Researcher: The target is a response regulator receiver protein from Pseudanabaena: MQRRKESLENLENNLLENGSEQDLLINPLILLADDNPINIETFANYLTSRGYRVILAANGQEAIDLAIAQKPNLVLMDIQMPVLDGIAAIEIIRANPFLKHIPIVALTALAMQGDREKCMAVGANEYLAKPVQLSHLTATIQRLLSSSA

The starting nanobody, numbered sequentially along its chain, is: QVQLVESGGGLVQAGGSLKVSCAASGRTYSLGIMAWFRQAPGKEREFVSGITWGGRTEYADSVKGRFTISRDNTKNTVSLQMDSLKPEDTAVYYCAADLPVRDTLSSEGDYAYWGQGTQVTVSS

Backbone model:
Amino acid sequence: MQRRKESLENLENNLLENGSEQDLLINPLILLADDNPINIETFANYLTSRGYRVILAANGQEAIDLAIAQKPNLVLMDIQMPVLDGIAAIEIIRANPFLKHIPIVALTALAMQGDREKCMAVGANEYLAKPVQLSHLTATIQRLLSSSA
Amino acid sequence: QVQLVESGGGLVQAGGSLKVSCAASGRTYSLGIMAWFRQAPGKEREFVSGITWGGRTEYADSVKGRFTISRDNTKNTVSLQMDSLKPEDTAVYYCAADLPVRDTLSSEGDYAYWGQGTQVTVSS
């Protein structure tokens, strides 16, 4: 027992203890990396209503930091973010041996030539073009969480 | 770790206005929810107002129409504009926050991070 009761470290330990295949399917932790408040409110409200827990990152660096601290079950990564873009963030997550297995769904605007290929090459598991259909998002998340379980 | 620091408390006449603010510092992440709670002498701490990162708000019935919560996500700050203050609004005001988004913002147990509080005193 440590001096801390409700620290980020305690939350991380609780998620790991509750991270069995059965527990993960009940309340998966989604890291949503997007800097647009309207998109975040829409996605977070929808995903929360579907039984997911949602934590937020407003740029690629914050997404990496939260992935380390919180060990989410899946990352939704908007590719076009300020500070550190989503491509660079995916590369860094994949290079980290404690994070490299986390499913990553890349969210991107209209495909410029090569955008999908870039996302997949750096290690995204899936790519969804904006505007994102919410039913398709949920289906993709469910499929990826089931495969990694 | 997220550290929350309140400011802006003070003494104000009944009917007056005051703005309290709270800044998050340290290892600062995007905070899914932020809220204000208050505790008057001899009373339990109670919810005042909350706001999500995306801007959805909730207010206790006792402050609706008089208080306005807002946040600045780039500075990780939340503010509470308090108008038409009454002596019964006298309390220590606490800033609270957590990483996950929540549908209901009024549950004290949903907040992992708390400030030390700032005193608001409303004289008659």

Modeller: Every structure, gain, loss and tie here is a computed estimate, not a measurement.

Researcher: The binder's G54, in CDR2, grazes target P37 and E41. Suppose G54R is introduced. What happens to binding?

Modeller: It likely weakens greatly, and no reliable complex emerges. Arginine may not fit there, despite the nearby acid.

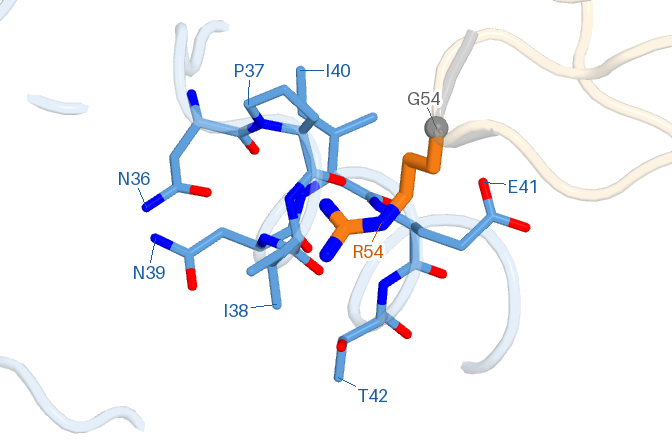
G54R overlaid on the parent's pose near target P37 and E41, with the old side chain gray, the new orange and target residues blue. The close-ups each come from a single predicted structure, whose polar contacts are dashed; the text goes by what most predictions agree on, which may be fewer bonds.

Researcher: In CDR3, L99 brushes target V54, I55, L66 and Q70. Is the L99I version a better binder?

Modeller: No, it is predicted to be poorer. Isoleucine rests against target I55, but the pose shifts, perhaps because it branches near the backbone. Binder T52 and R56 lose their bonds to target E41, and binder R102 approaches the like-charged target R53.

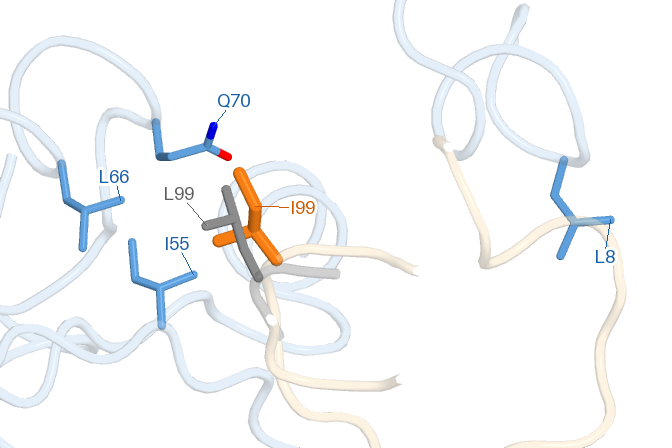
L99I near target I55, L66 and Q70.

Researcher: CDR2's R56 forms a salt bridge with target E41. Does R56T cost us anything?

Modeller: Yes, the predicted loss is large, with no dependable pose. Short, neutral threonine presumably cannot replace that charge pair.

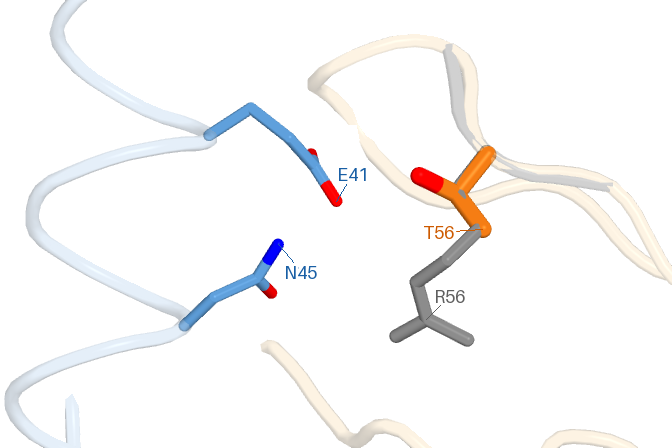
R56T overlaid on the parent's pose near target E41 and N45.

Researcher: G32, in CDR1, only skims target L56. What would G32A do?

Modeller: Binding likely improves. Alanine sits against that leucine, and binder V101 gains side-chain contact with target V54. The methyl probably fills a small hydrophobic gap. G32A joins the parent sequence.

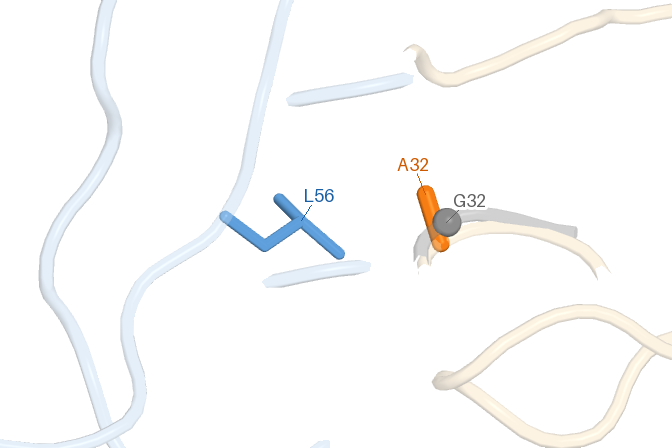
G32A beside target L56.

Researcher: CDR1's S30 touches target L56 and hydrogen-bonds to E62 through backbone and side chain. Does S30T beat the parent sequence?

Modeller: No, they are predicted to be on par. Threonine retains the hydroxyl and those contacts. Binder R27 gains a salt bridge to target D65 while binder L99 leaves target Q70. Serine stays.

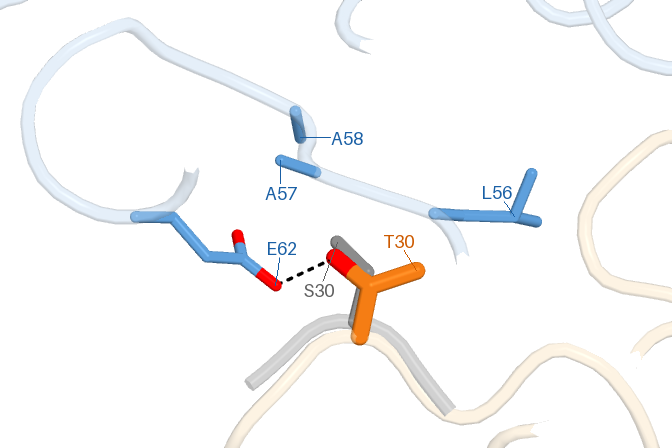
S30T near target L56 and E62.

Researcher: CDR3's V101 contacts target A44, T48, V54 and L56, and its backbone hydrogen-bonds to that of V54. Is there a cost to V101W?

Modeller: No, it is predicted to gain binding. Tryptophan keeps the backbone bond and gives up T48, but reaches I40, E41 and N45 on the target helix. Both it and binder R56 now hydrogen-bond to N45. The broad ring probably covers this surface better, and V101W is carried forward.

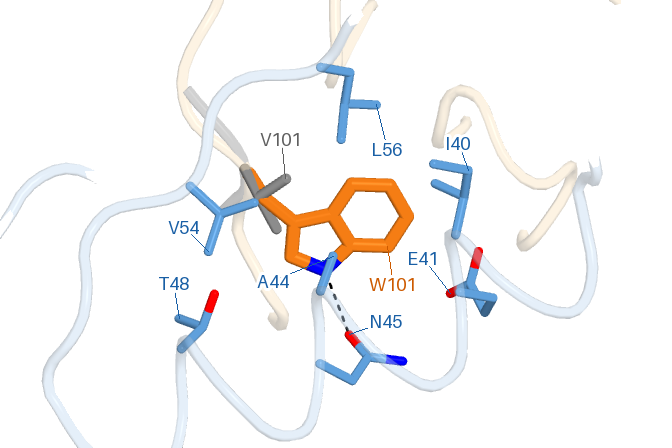
V101W among target I40, E41, A44, N45 and V54.

Researcher: Suppose S30G removes the hydroxyl that bonds to target E62. What follows?

Modeller: Probably little change. Both hydrogen bonds go, but binder Y29 now leans on target E62, which may compensate. The parent sequence keeps serine.

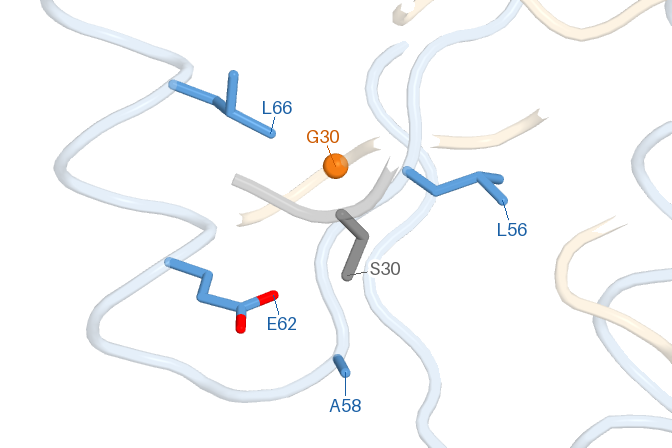
S30G near target L56, E62 and L66.

Researcher: R56 now engages both target E41 and N45. Is the R56L candidate a better binder?

Modeller: No, it is predicted to be far poorer, without a trustworthy pose. Leucine supplies neither charge nor a hydrogen-bonding side chain, which likely explains it.

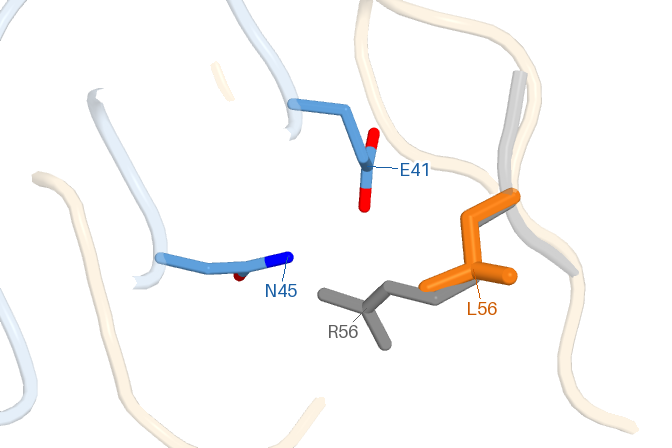
R56L overlaid on the parent's pose near target E41 and N45.

Researcher: Back at G54, lightly touching target P37 and E41, does G54W cost any binding?

Modeller: Yes, a great deal in the prediction. The ring reaches target P37, I40 and L56, but binder T52 loses its bond to E41, and binder S30 loses L56 and its backbone bond to E62. The bulk seems to displace existing contacts.

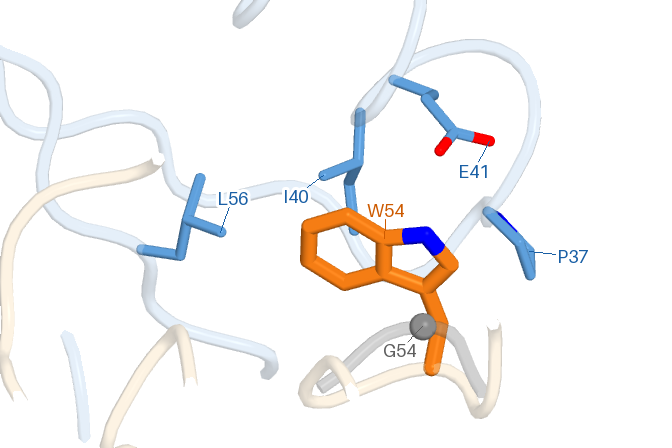
G54W near target P37, I40 and L56, with the old binder overlaid on the new pose.

Researcher: L99 lies loosely along target V54, I55, L56 and Q70. What happens with L99W?

Modeller: Binding likely stays about the same. Tryptophan only brushes target V54 and I55, so its size seems to add nothing. Leucine stays.

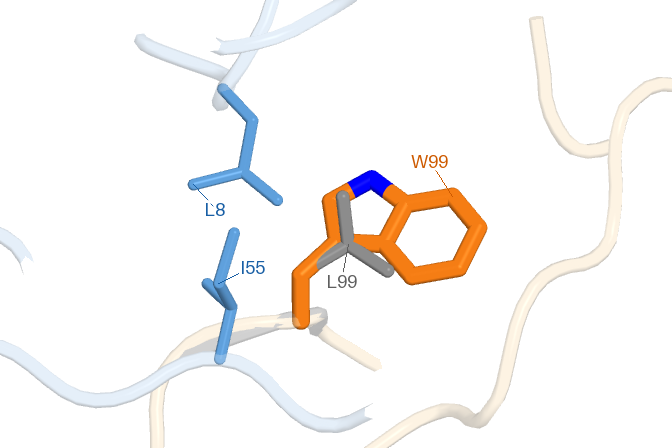
L99W near target L8 and I55, with the old binder overlaid on the new pose.

Researcher: CDR3's P100 makes faint contact with target V54 and I55. Is P100T an improvement?

Modeller: Yes, it is predicted to bind better, and joins the parent sequence. Threonine merely adds a light touch on target R53, so contacts don't explain the gain. Removing proline might relax the backbone beside binder W101.

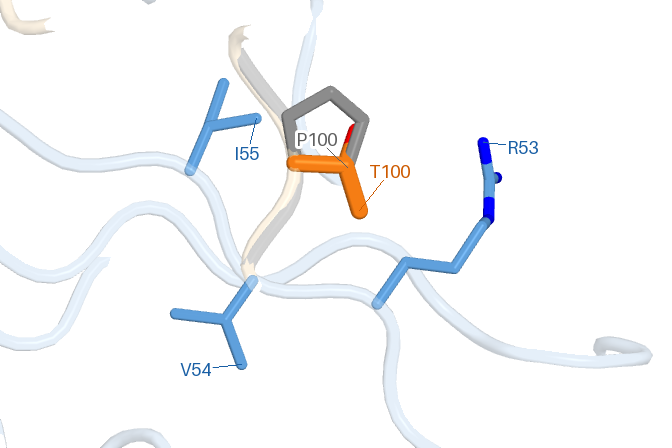
P100T beside target R53, V54 and I55.

Researcher: CDR1's I33 has no lasting contact with the target. Does I33V cost anything?

Modeller: No, predicted binding holds. Valine makes no lasting contact either, so the interface probably doesn't notice. Isoleucine stays.

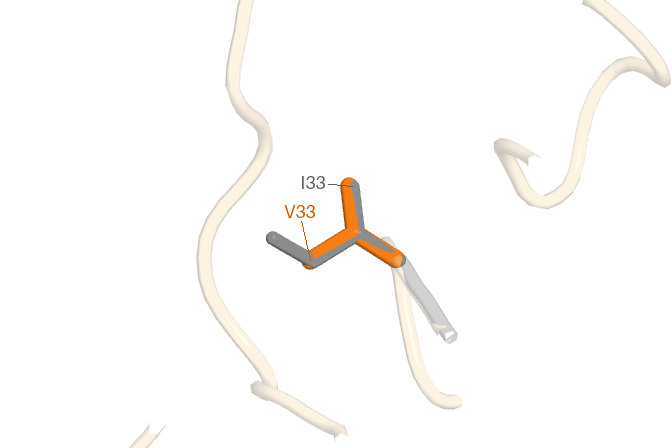
I33V, with no target residue close enough to draw.

Researcher: W101 spans target I40, E41, A44, N45, V54 and L56, hydrogen-bonding to N45 and the V54 backbone. Suppose we make W101F?

Modeller: Little change is expected. Phenylalanine keeps E41, A44, N45 and the backbone bond, though neither it nor binder R56 hydrogen-bonds to N45. Aromatic cover of the helix therefore seems more important than those N45 bonds. Tryptophan stays.

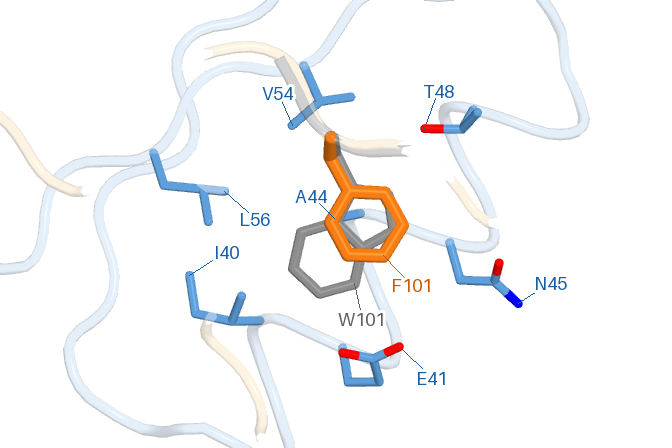
W101F near target E41, A44, N45 and V54.

Researcher: A32 rests against target L56. Does A32L make a better binder?

Modeller: No, a far poorer one is predicted. Leucine adds target V54 and I55, but binder W101 loses target I40, and both bonds to N45 disappear. The gap is probably too small, forcing neighbours out of place.

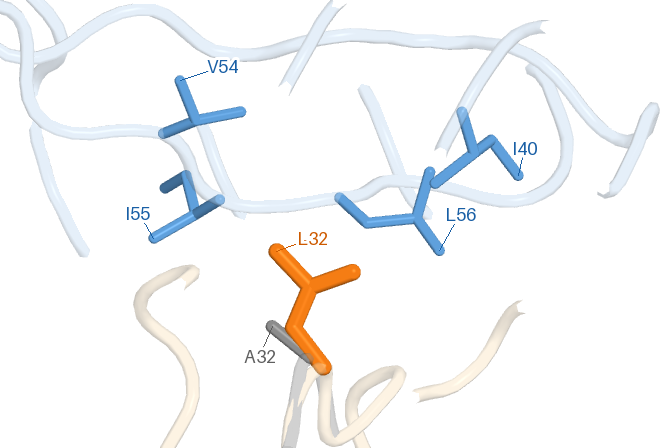
A32L near target V54, I55 and L56.

Researcher: Does R56I, replacing the partner of target E41 and N45, cost us binding?

Modeller: Yes, the predicted loss is severe, again with no credible pose. Like threonine and leucine, isoleucine cannot pair with E41, suggesting that arginine's charge and reach matter.

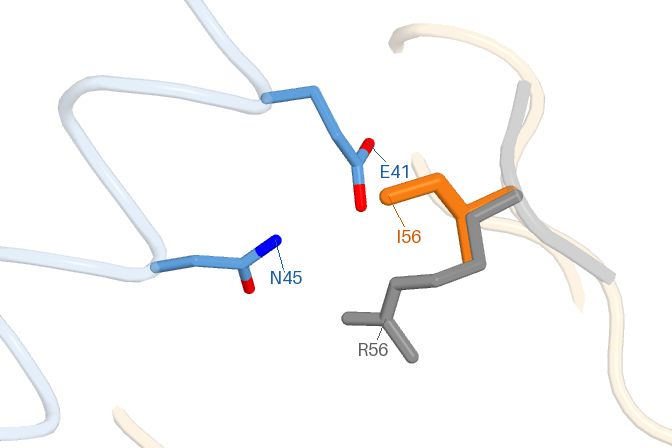
R56I overlaid on the parent's pose near target E41 and N45.

Researcher: CDR2's W53 covers target D35, P37, I40, L56 and A58. What would W53V do?

Modeller: Binding likely falls sharply. Valine just skims target I40 and L56, and binder R56 loses some contact with E41 and its bond to N45. This largely nonpolar patch apparently needs a broad side chain.

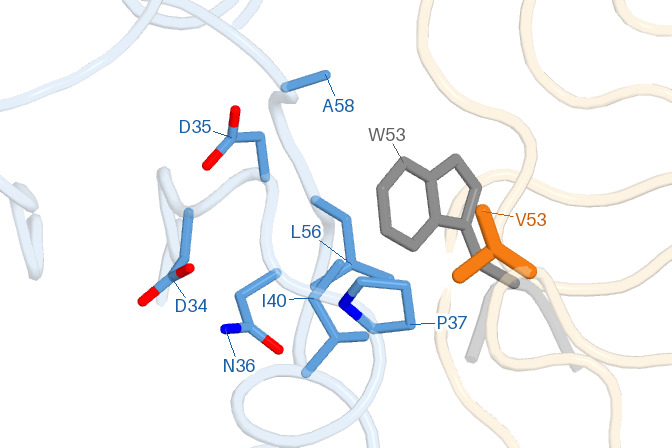
W53V near target D35, P37, I40, L56 and A58.

Researcher: At A32 again, against target L56, is the A32W candidate better?

Modeller: No, it is predicted to be much worse. The ring reaches target I40, A44, I55 and L56, while binder W101 shifts from I40 toward T48 and binder R56 loses its N45 bond. As with leucine, crowding is the likely cause.

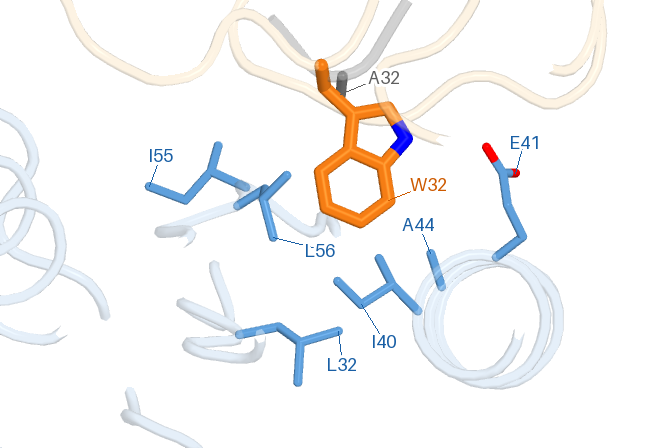
A32W among target I40, A44, I55 and L56.

Researcher: Is there a price for G54K, where glycine grazes target P37 and E41?

Modeller: Yes, a large predicted loss. Lysine lies against P37 without forming a salt bridge to E41. Binder W53 loses target D35 and P37, and binder R56 loses N45. All three large replacements fare badly, so the loop may need glycine's smallness or flexibility.

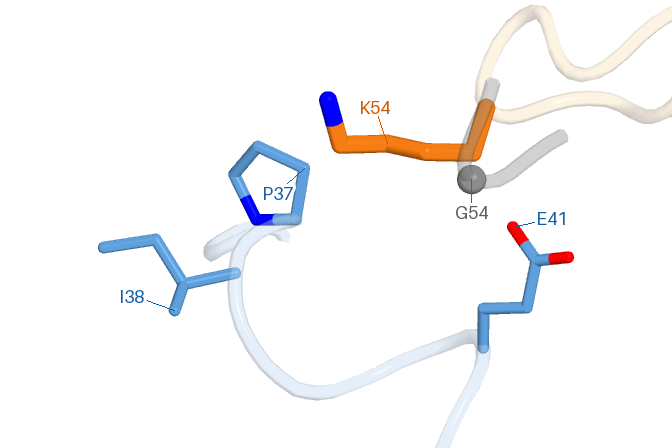
G54K near target P37, I38 and E41.

Researcher: Which design is best overall?

Modeller: G32A+P100T+V101W, predicted to bind far better than the start, with a confidently modelled interface: QVQLVESGGGLVQAGGSLKVSCAASGRTYSLAIMAWFRQAPGKEREFVSGITWGGRTEYADSVKGRFTISRDNTKNTVSLQMDSLKPEDTAVYYCAADLTWRDTLSSEGDYAYWGQGTQVTVSS

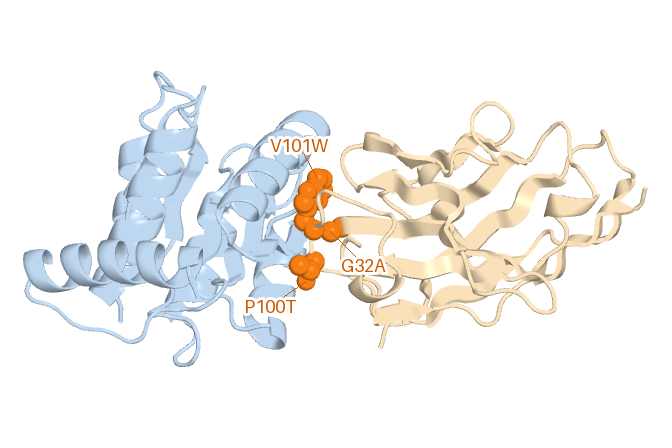
The final complex, with the target pale blue, the binder pale orange and the changed side chains as orange spheres.

Researcher: What does this target want from a binder?

Modeller: The predictions favor covering the nonpolar surface around target P37, I40, A44 and L56 with two aromatics: binder W53, and tryptophan or phenylalanine at 101, whose backbone bonds to target V54. They favor binder R56 paired with target E41, which binder T52 also hydrogen-bonds. Alanine suits binder position 32, glycine suits 54, and threonine is preferred to proline at 100. Binder Y29 and S30 meet the edge formed by target E62, D65 and L66, though position 30 tolerates threonine or glycine.

They disfavor bulk at binder positions 32 and 54, shrinking W53, short neutral replacements for R56, and isoleucine at 99. In these models, extra contacts are a poor bargain when they dislodge the ones already holding the interface.